# Reading a minibinder interface on a metal-binding protein

A phenylalanine on a leucine-rich helix marked the binding site of the target, a metal-binding protein or possibly one domain of it. Loops, including the one at the start of the chain, completed the surface offered to an 87-residue helical minibinder.

Target sequence: MNLPNCKKPCKDCPFRKDSLKGWLGENRMIEILNQHSFVCHKNKKLQCAGFMIIKGNESSFVSLAKTLNVETKLTGHELIFENKNDCINHHKNK

Starting binder sequence: SPEERRQRRARMEVHRLIMKLGRVLRKMMDAKAEGKKRDARRYAREAERIIREIVRIAEKNGIEETLKSAMLRFALEVFEKLLKMPN

Here is the predicted structure of the unmutated complex.
Amino acid sequence: MNLPNCKKPCKDCPFRKDSLKGWLGENRMIEILNQHSFVCHKNKKLQCAGFMIIKGNESSFVSLAKTLNVETKLTGHELIFENKNDCINHHKNK
Amino acid sequence: SPEERRQRRARMEVHRLIMKLGRVLRKMMDAKAEGKKRDARRYAREAERIIREIVRIAEKNGIEETLKSAMLRFALEVFEKLLKMPN
């Protein structure tokens, strides 16, 4: 089954450690990370891989996949901040 | 605005129903694995009812874009696969 999610973080993913510092700002990133899902900026029909990685089970798409016993096949975990606070701080500082 | 609040509540309800659909589909999956054909058919009918309610809410509240969501498409693909499985 080919699930409707990106399998690895896109080049310009805001959740990547190498994303532009201060890009979205602290408040916007907090708002995004409080959401239960987040679509890919480049393809609004797909769930964002970076979001699924940083949120883990807090992502509704990940939770649904577990309920249905289907693998998301995510890769690129090393590219993404290990926790939400580091990601927020990255977007706070310029 | 009152309309934005109504749409936010409707989006939350659609989301709740999609998660419920996932749980019903898991029960259908388990029933088919156990050879419980009658139970599997009952869960399939329940899944159909949930899908119709999702469509109704989305259309009533002008949030039809939720019908193209990755979450719903995922659930619908699982449902289709389960319907095609031999018992």

All structures and binding effects described here were computed, and none was measured.

In the starting design, binder helix 1 laid His15, Met19 and Arg26 along the target helix. Binder helix 4 presented Ala70, Met71, Arg73, Phe74, Glu77, Val78 and Lys81 to that helix and the neighbouring loops, with Met71 and Phe74 meeting the target's phenylalanine, Phe61. Each variant carried one substitution and was compared with the current lead, the best design up to that point.

## The flanks of the site

When Leu25 to Val was put into the binder, predicted affinity fell. Leu25, on helix 1, had only grazed target Leu68, and the valine variant could not be placed reliably on the target. Valine is shorter and less suited to a helix, but so faint a contact did not explain the loss.

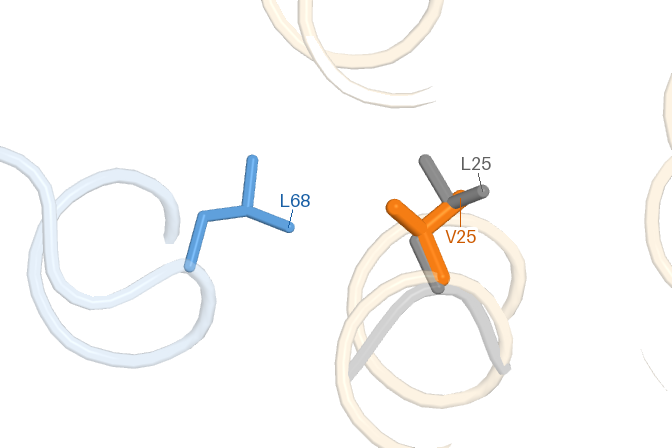
Binder Leu25 to Val is shown near target Leu68, with the old side chain in gray, the new one in orange and target residues in blue. In every panel, a dashed line is a polar contact in that particular model; only those that persist from model to model count as bonds in the text.

The Arg26 to Glu variant, also built from the starting design, was by far the weaker binder in prediction. Arg26 had rested against target Thr67 and hydrogen-bonded to its backbone. No dependable complex emerged with glutamate, plausibly because this shorter, negatively charged side chain cannot donate a hydrogen bond to a backbone carbonyl.

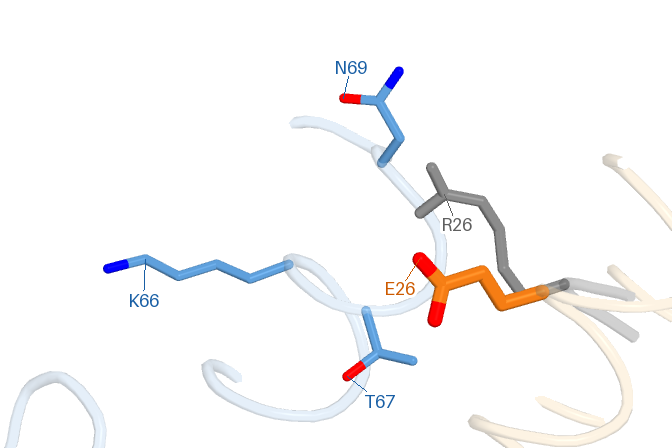
Binder Arg26 to Glu is shown with target Lys66, Thr67 and Asn69.

In the presence of Arg73 to Tyr, on helix 4, modelled binding appeared diminished. Arginine had contacted target Lys45 and hydrogen-bonded to its backbone. Tyrosine leaned on target Pro4 instead, while binder Met29 picked up target Leu68. The added nonpolar contact apparently did not make up for the lost polar link to the loop.

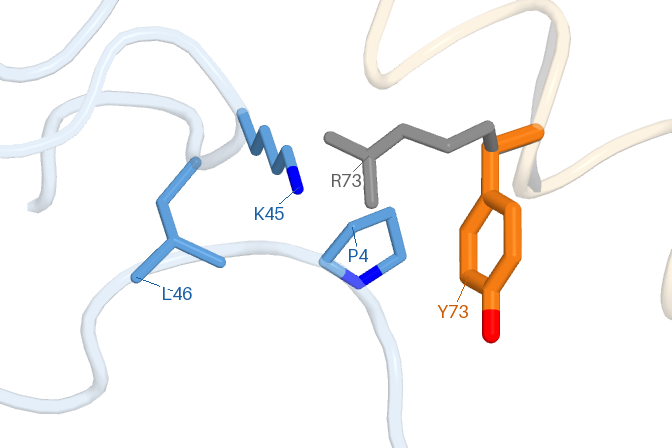
Binder Arg73 to Tyr is shown with target Pro4, Lys45 and Leu46.

## The nonpolar face around target Leu64

With Met19 to Ser, predicted binding suffered badly. The methionine had reached from helix 1 to target Leu64, whereas the serine variant had no trustworthy bound arrangement. A small hydroxyl-bearing residue probably offered neither the reach nor the nonpolar surface to cover the leucine.

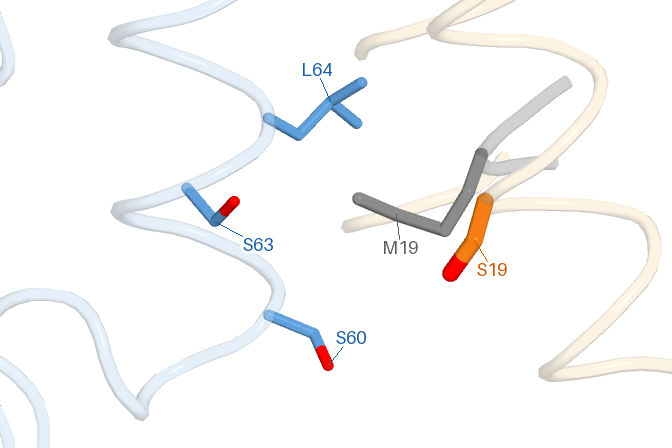
Binder Met19 to Ser is shown with target Ser60, Ser63 and Leu64.

Phe74 to Tyr was predicted to make the design a much looser binder. Phe74 had sat among target Met1, Leu3, Pro4, Phe61, Leu64, Ala65, Leu68 and Val70, a thoroughly nonpolar setting. The variant gave no reliable structure to inspect, but tyrosine adds only a hydroxyl, and burying that group without a hydrogen-bond partner was a likely cost.

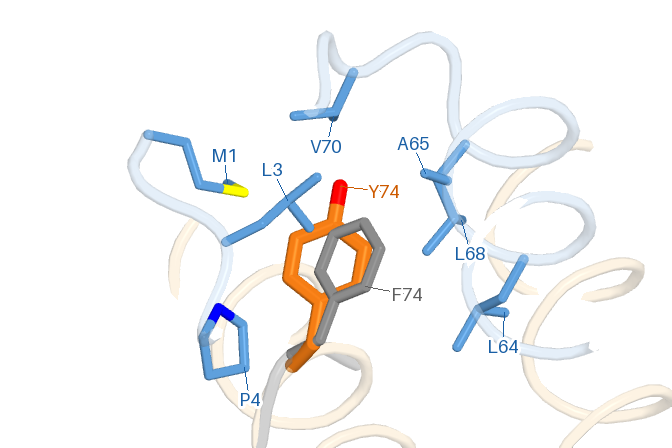
Binder Phe74 to Tyr is shown with target Met1, Leu3, Pro4, Leu64, Ala65, Leu68 and Val70.

## The target's loops and the helix beside them

The modelled interaction of the Ala70 to Pro variant gained strength over the starting design. Alanine, on helix 4, had touched target Pro4 and Gln47. Proline kept both and added Val39, Lys45 and Leu46, suggesting that its compact ring filled a recess between the loops. Although proline often disrupts helices, it was accommodated here, and this variant became the current lead.

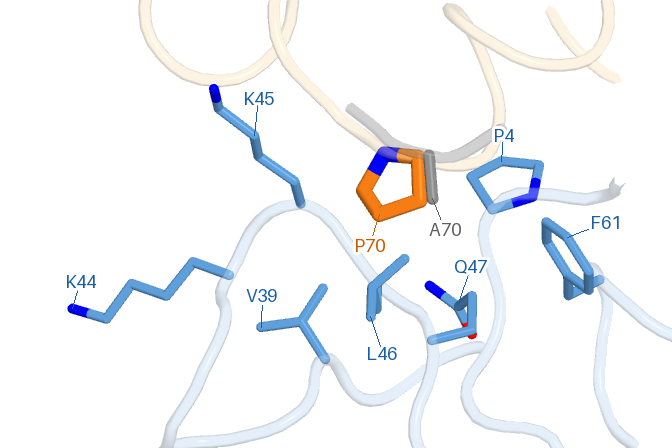
Binder Ala70 to Pro is shown with target Pro4, Val39, Lys44, Lys45, Leu46, Gln47 and Phe61.

When Gly22 to Val was introduced into helix 1, computed affinity fell sharply. Glycine had just skimmed target Leu64, Thr67 and Leu68, and valine pressed against them. Meanwhile binder Pro70 lost target Leu46 and Gln47, and binder Arg73 lost its hydrogen bond to target Lys45. The added bulk seemed to act as a wedge, making local contact at the expense of helix 4.

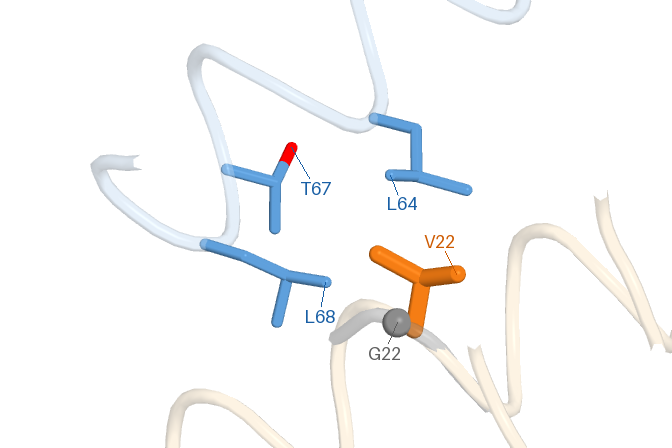
Binder Gly22 to Val is shown with target Leu64, Thr67 and Leu68.

Built from the current lead, the Met19 to Phe variant was expected to be a far weaker binder. Methionine had lain against target Leu64, but with phenylalanine the binder's placement became uncertain. Nonpolar character alone seemed insufficient, perhaps because a rigid ring could not follow the path of the flexible methionine.

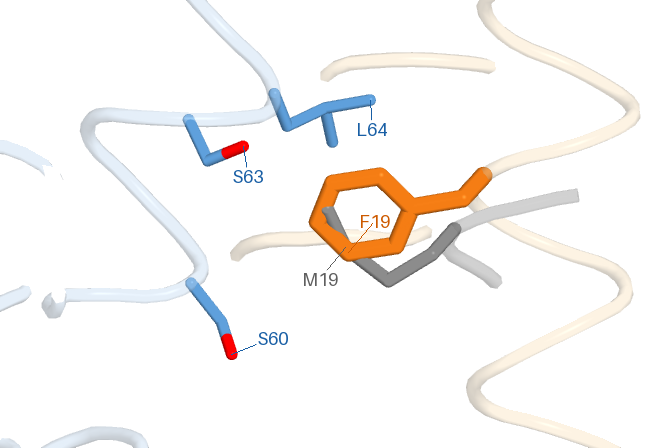
Binder Met19 to Phe is shown with target Ser60, Ser63 and Leu64.

With Phe74 to Leu present, predicted binding appeared enhanced. Leucine gave up target Met1 and Leu3 but retained Pro4, Phe61, Leu64, Ala65, Leu68 and Val70. Elsewhere, binder Leu25 settled onto target Leu68, and binder Pro70 reached target Phe61. A smaller side chain that was still nonpolar may have let the surrounding surfaces fit better. Leu74 joined Pro70 in the current lead.

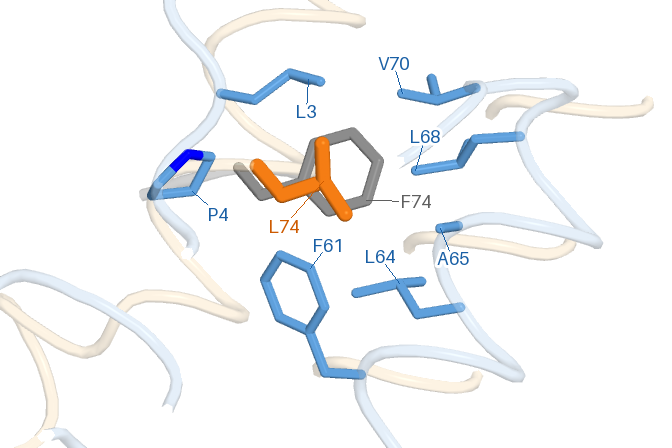
Binder Phe74 to Leu is shown with target Leu3, Pro4, Phe61, Leu64, Ala65, Leu68 and Val70.

As for Pro70 to Glu, computed binding suffered heavily. Glutamate kept target Pro4, Gln47 and Phe61 and formed a hydrogen bond to Gln47, but it lost Val39 and Leu46. Binder His15 also parted from target His36. The new hydrogen bond probably could not repay the cost of placing a charge in a partly nonpolar recess.

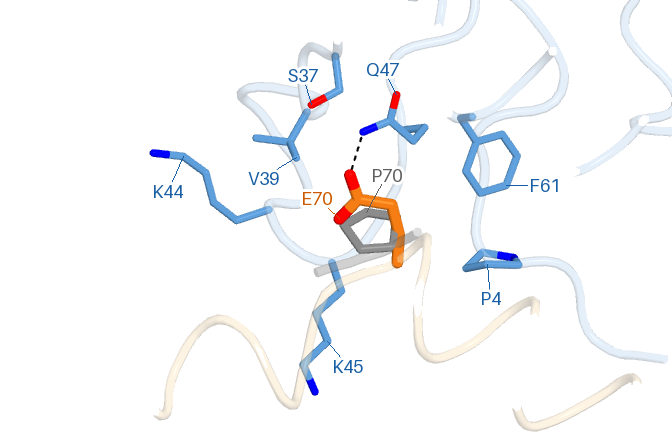
Binder Pro70 to Glu is shown with target Pro4, Ser37, Val39, Lys44, Lys45, Gln47 and Phe61.

Met71 to Tyr was expected to leave the binder much looser than the current lead. Met71 had extended from helix 4 to target Ser60, Phe61 and Leu64, and no convincing complex was obtained after its replacement. A broad ring with a polar tip may have been too large and stiff for that space.

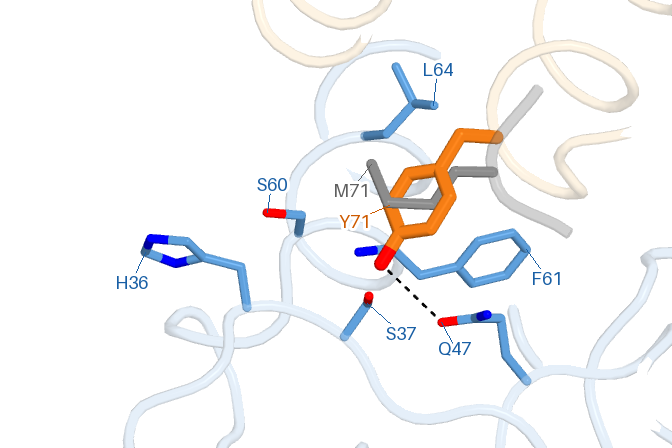
Binder Met71 to Tyr is shown with target His36, Ser37, Gln47, Ser60, Phe61 and Leu64.

## Around target Ser60 and Phe61

The predicted interaction of the Ile18 to Phe variant lost strength against the current lead. Either side chain merely brushed target Leu64, so the differences lay elsewhere. Binder Met19 moved from target Leu64 to Ser60, binder His15 lost its packing against Ser60, and binder Met29 left target Leu68. Although binder Leu74 gained target Leu3, the larger ring seemed to disturb the seating of helix 1.

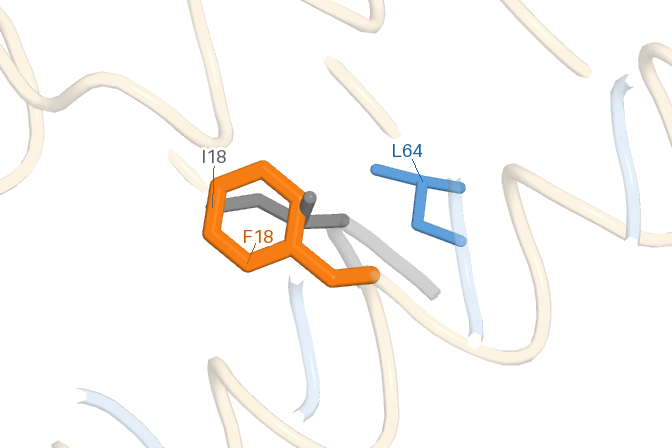
Binder Ile18 to Phe is shown with target Leu64.

When Pro70 to Ala restored the starting residue, modelled affinity dropped. Alanine held target Pro4 and Phe61 but not Val39, Leu46 or Gln47, and binder Arg73 lost its contact with target Pro4. This reversal indicated that proline still contributed once Leu74 was in place.

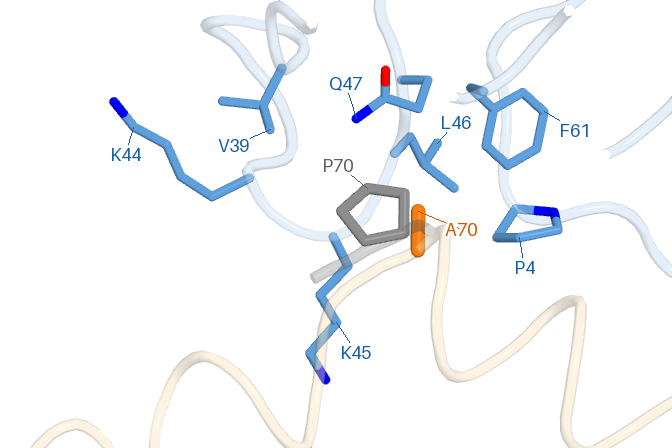
Binder Pro70 to Ala is shown with target Pro4, Val39, Lys44, Lys45, Leu46, Gln47 and Phe61.

The His15 to Gln variant, made from the current lead, was predicted to be the weaker binder. Histidine had nestled against target His36 and Ser60 while hydrogen-bonding to the serine. Glutamine preserved only the hydrogen bond, which suggested that the ring's packing had value of its own.

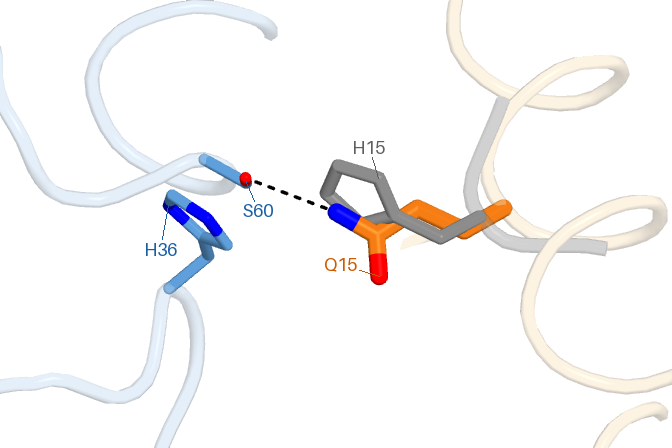
Binder His15 to Gln is shown with target His36 and Ser60.

In the presence of Pro70 to Ile, computed binding appeared greatly diminished. Proline had fitted among target Pro4, Val39, Leu46, Gln47 and Phe61, whereas the isoleucine variant found no well-defined position. Both residues are nonpolar, so isoleucine's branched bulk or the loss of proline's backbone constraint may have been responsible.

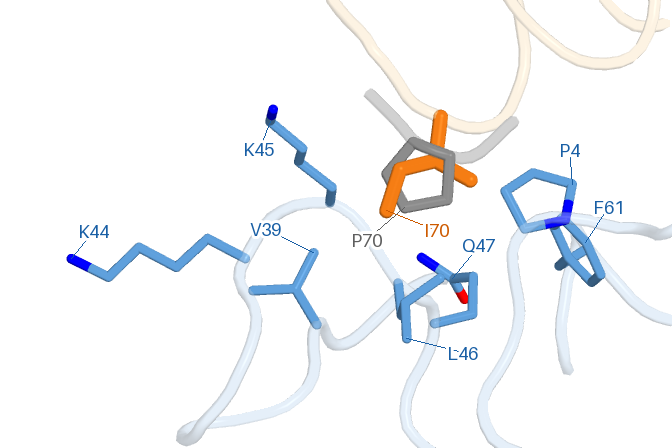
Binder Pro70 to Ile is shown with target Pro4, Val39, Lys44, Lys45, Leu46, Gln47 and Phe61.

In the case of Met19 to Tyr, predicted binding suffered. Tyrosine left target Leu64 for Ser60, lying against it and hydrogen-bonding to its side chain and backbone, while binder His15 lost target His36. Those bonds may explain why the penalty was milder than those seen earlier with serine and phenylalanine, but they apparently could not replace methionine's fit on the leucine.

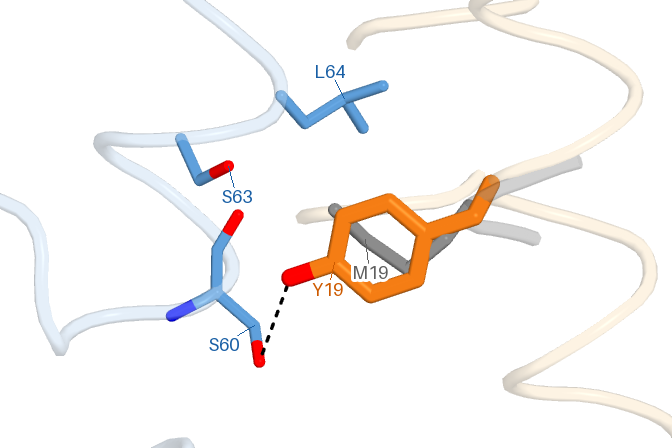
Binder Met19 to Tyr is shown with target Ser60, Ser63 and Leu64.

## The periphery of the interface

Lys37 to Arg was predicted to make the binder neither appreciably tighter nor looser, and it was not carried forward. This position on helix 2 had no persistent contact with the target before or after, and the substitution preserved the positive charge.

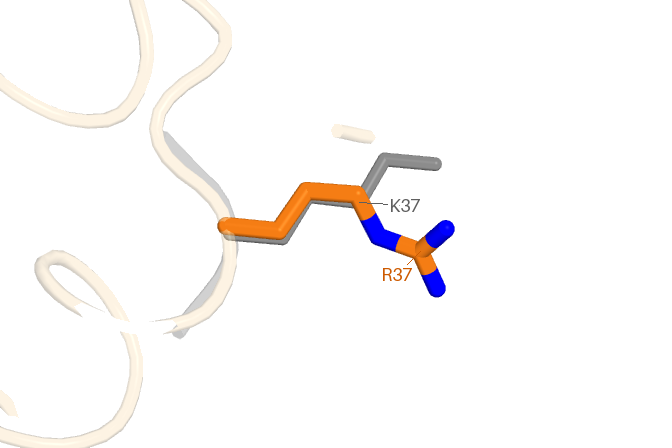
Binder Lys37 to Arg is shown with no target residue close enough to be drawn.

The computed interaction of the Glu77 to Met variant gained strength over the current lead, and the substitution was kept. Both side chains reached from helix 4 to target Met1. Binder Leu74 gained target Leu3 and lost Val70, while binder Leu25 lost its packing against target Leu68. These exchanges did not clearly explain the gain, but methionine was plausibly a better neighbour than a carboxylate for the nonpolar side chain of target Met1.

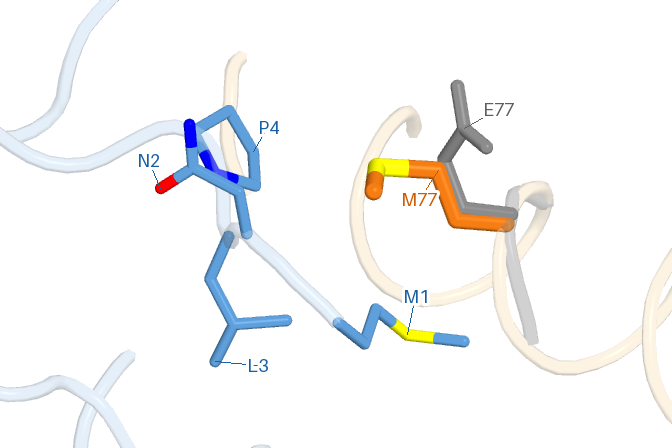
Binder Glu77 to Met is shown with target Met1, Asn2, Leu3 and Pro4.

## The interface as a whole

The best design combined Ala70 to Pro, Phe74 to Leu and Glu77 to Met, all on helix 4. It was predicted to bind far better than the starting design, with a confidently modelled interface.

Final binder sequence: SPEERRQRRARMEVHRLIMKLGRVLRKMMDAKAEGKKRDARRYAREAERIIREIVRIAEKNGIEETLKSPMLRLALMVFEKLLKMPN

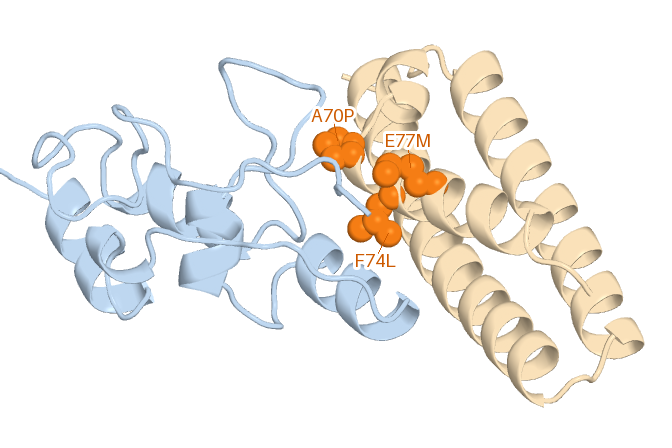
The whole final complex is shown with the target in pale blue, the binder in pale orange and the side chains that differ from the start as orange spheres.

On binder helix 4, the predictions favored nonpolar side chains of closely matched shape: compact Pro70 between the target's loops, flexible Met71 against target Phe61 and Leu64, medium-sized Leu74 in the central patch, and Met77 beside target Met1. On helix 1, they favored the His15 ring at target His36 and Ser60, flexible Met19 over target Leu64, and tiny Gly22 where the helices came close. Binder Arg26 and Arg73 were preferred on the flanks, where they hydrogen-bonded to the target backbone. Binder Met29, Val78 and Lys81 also made contact but were never varied.

The predictions disfavored aromatic rings at binder positions 18, 19, 71 and 73, serine at 19, valine at 22 or 25, glutamate at 26 or 70, isoleucine at 70 and tyrosine at 74. Overall, they favored keeping both helices seated together over gaining a local contact or hydrogen bond that disturbed the rest of the interface.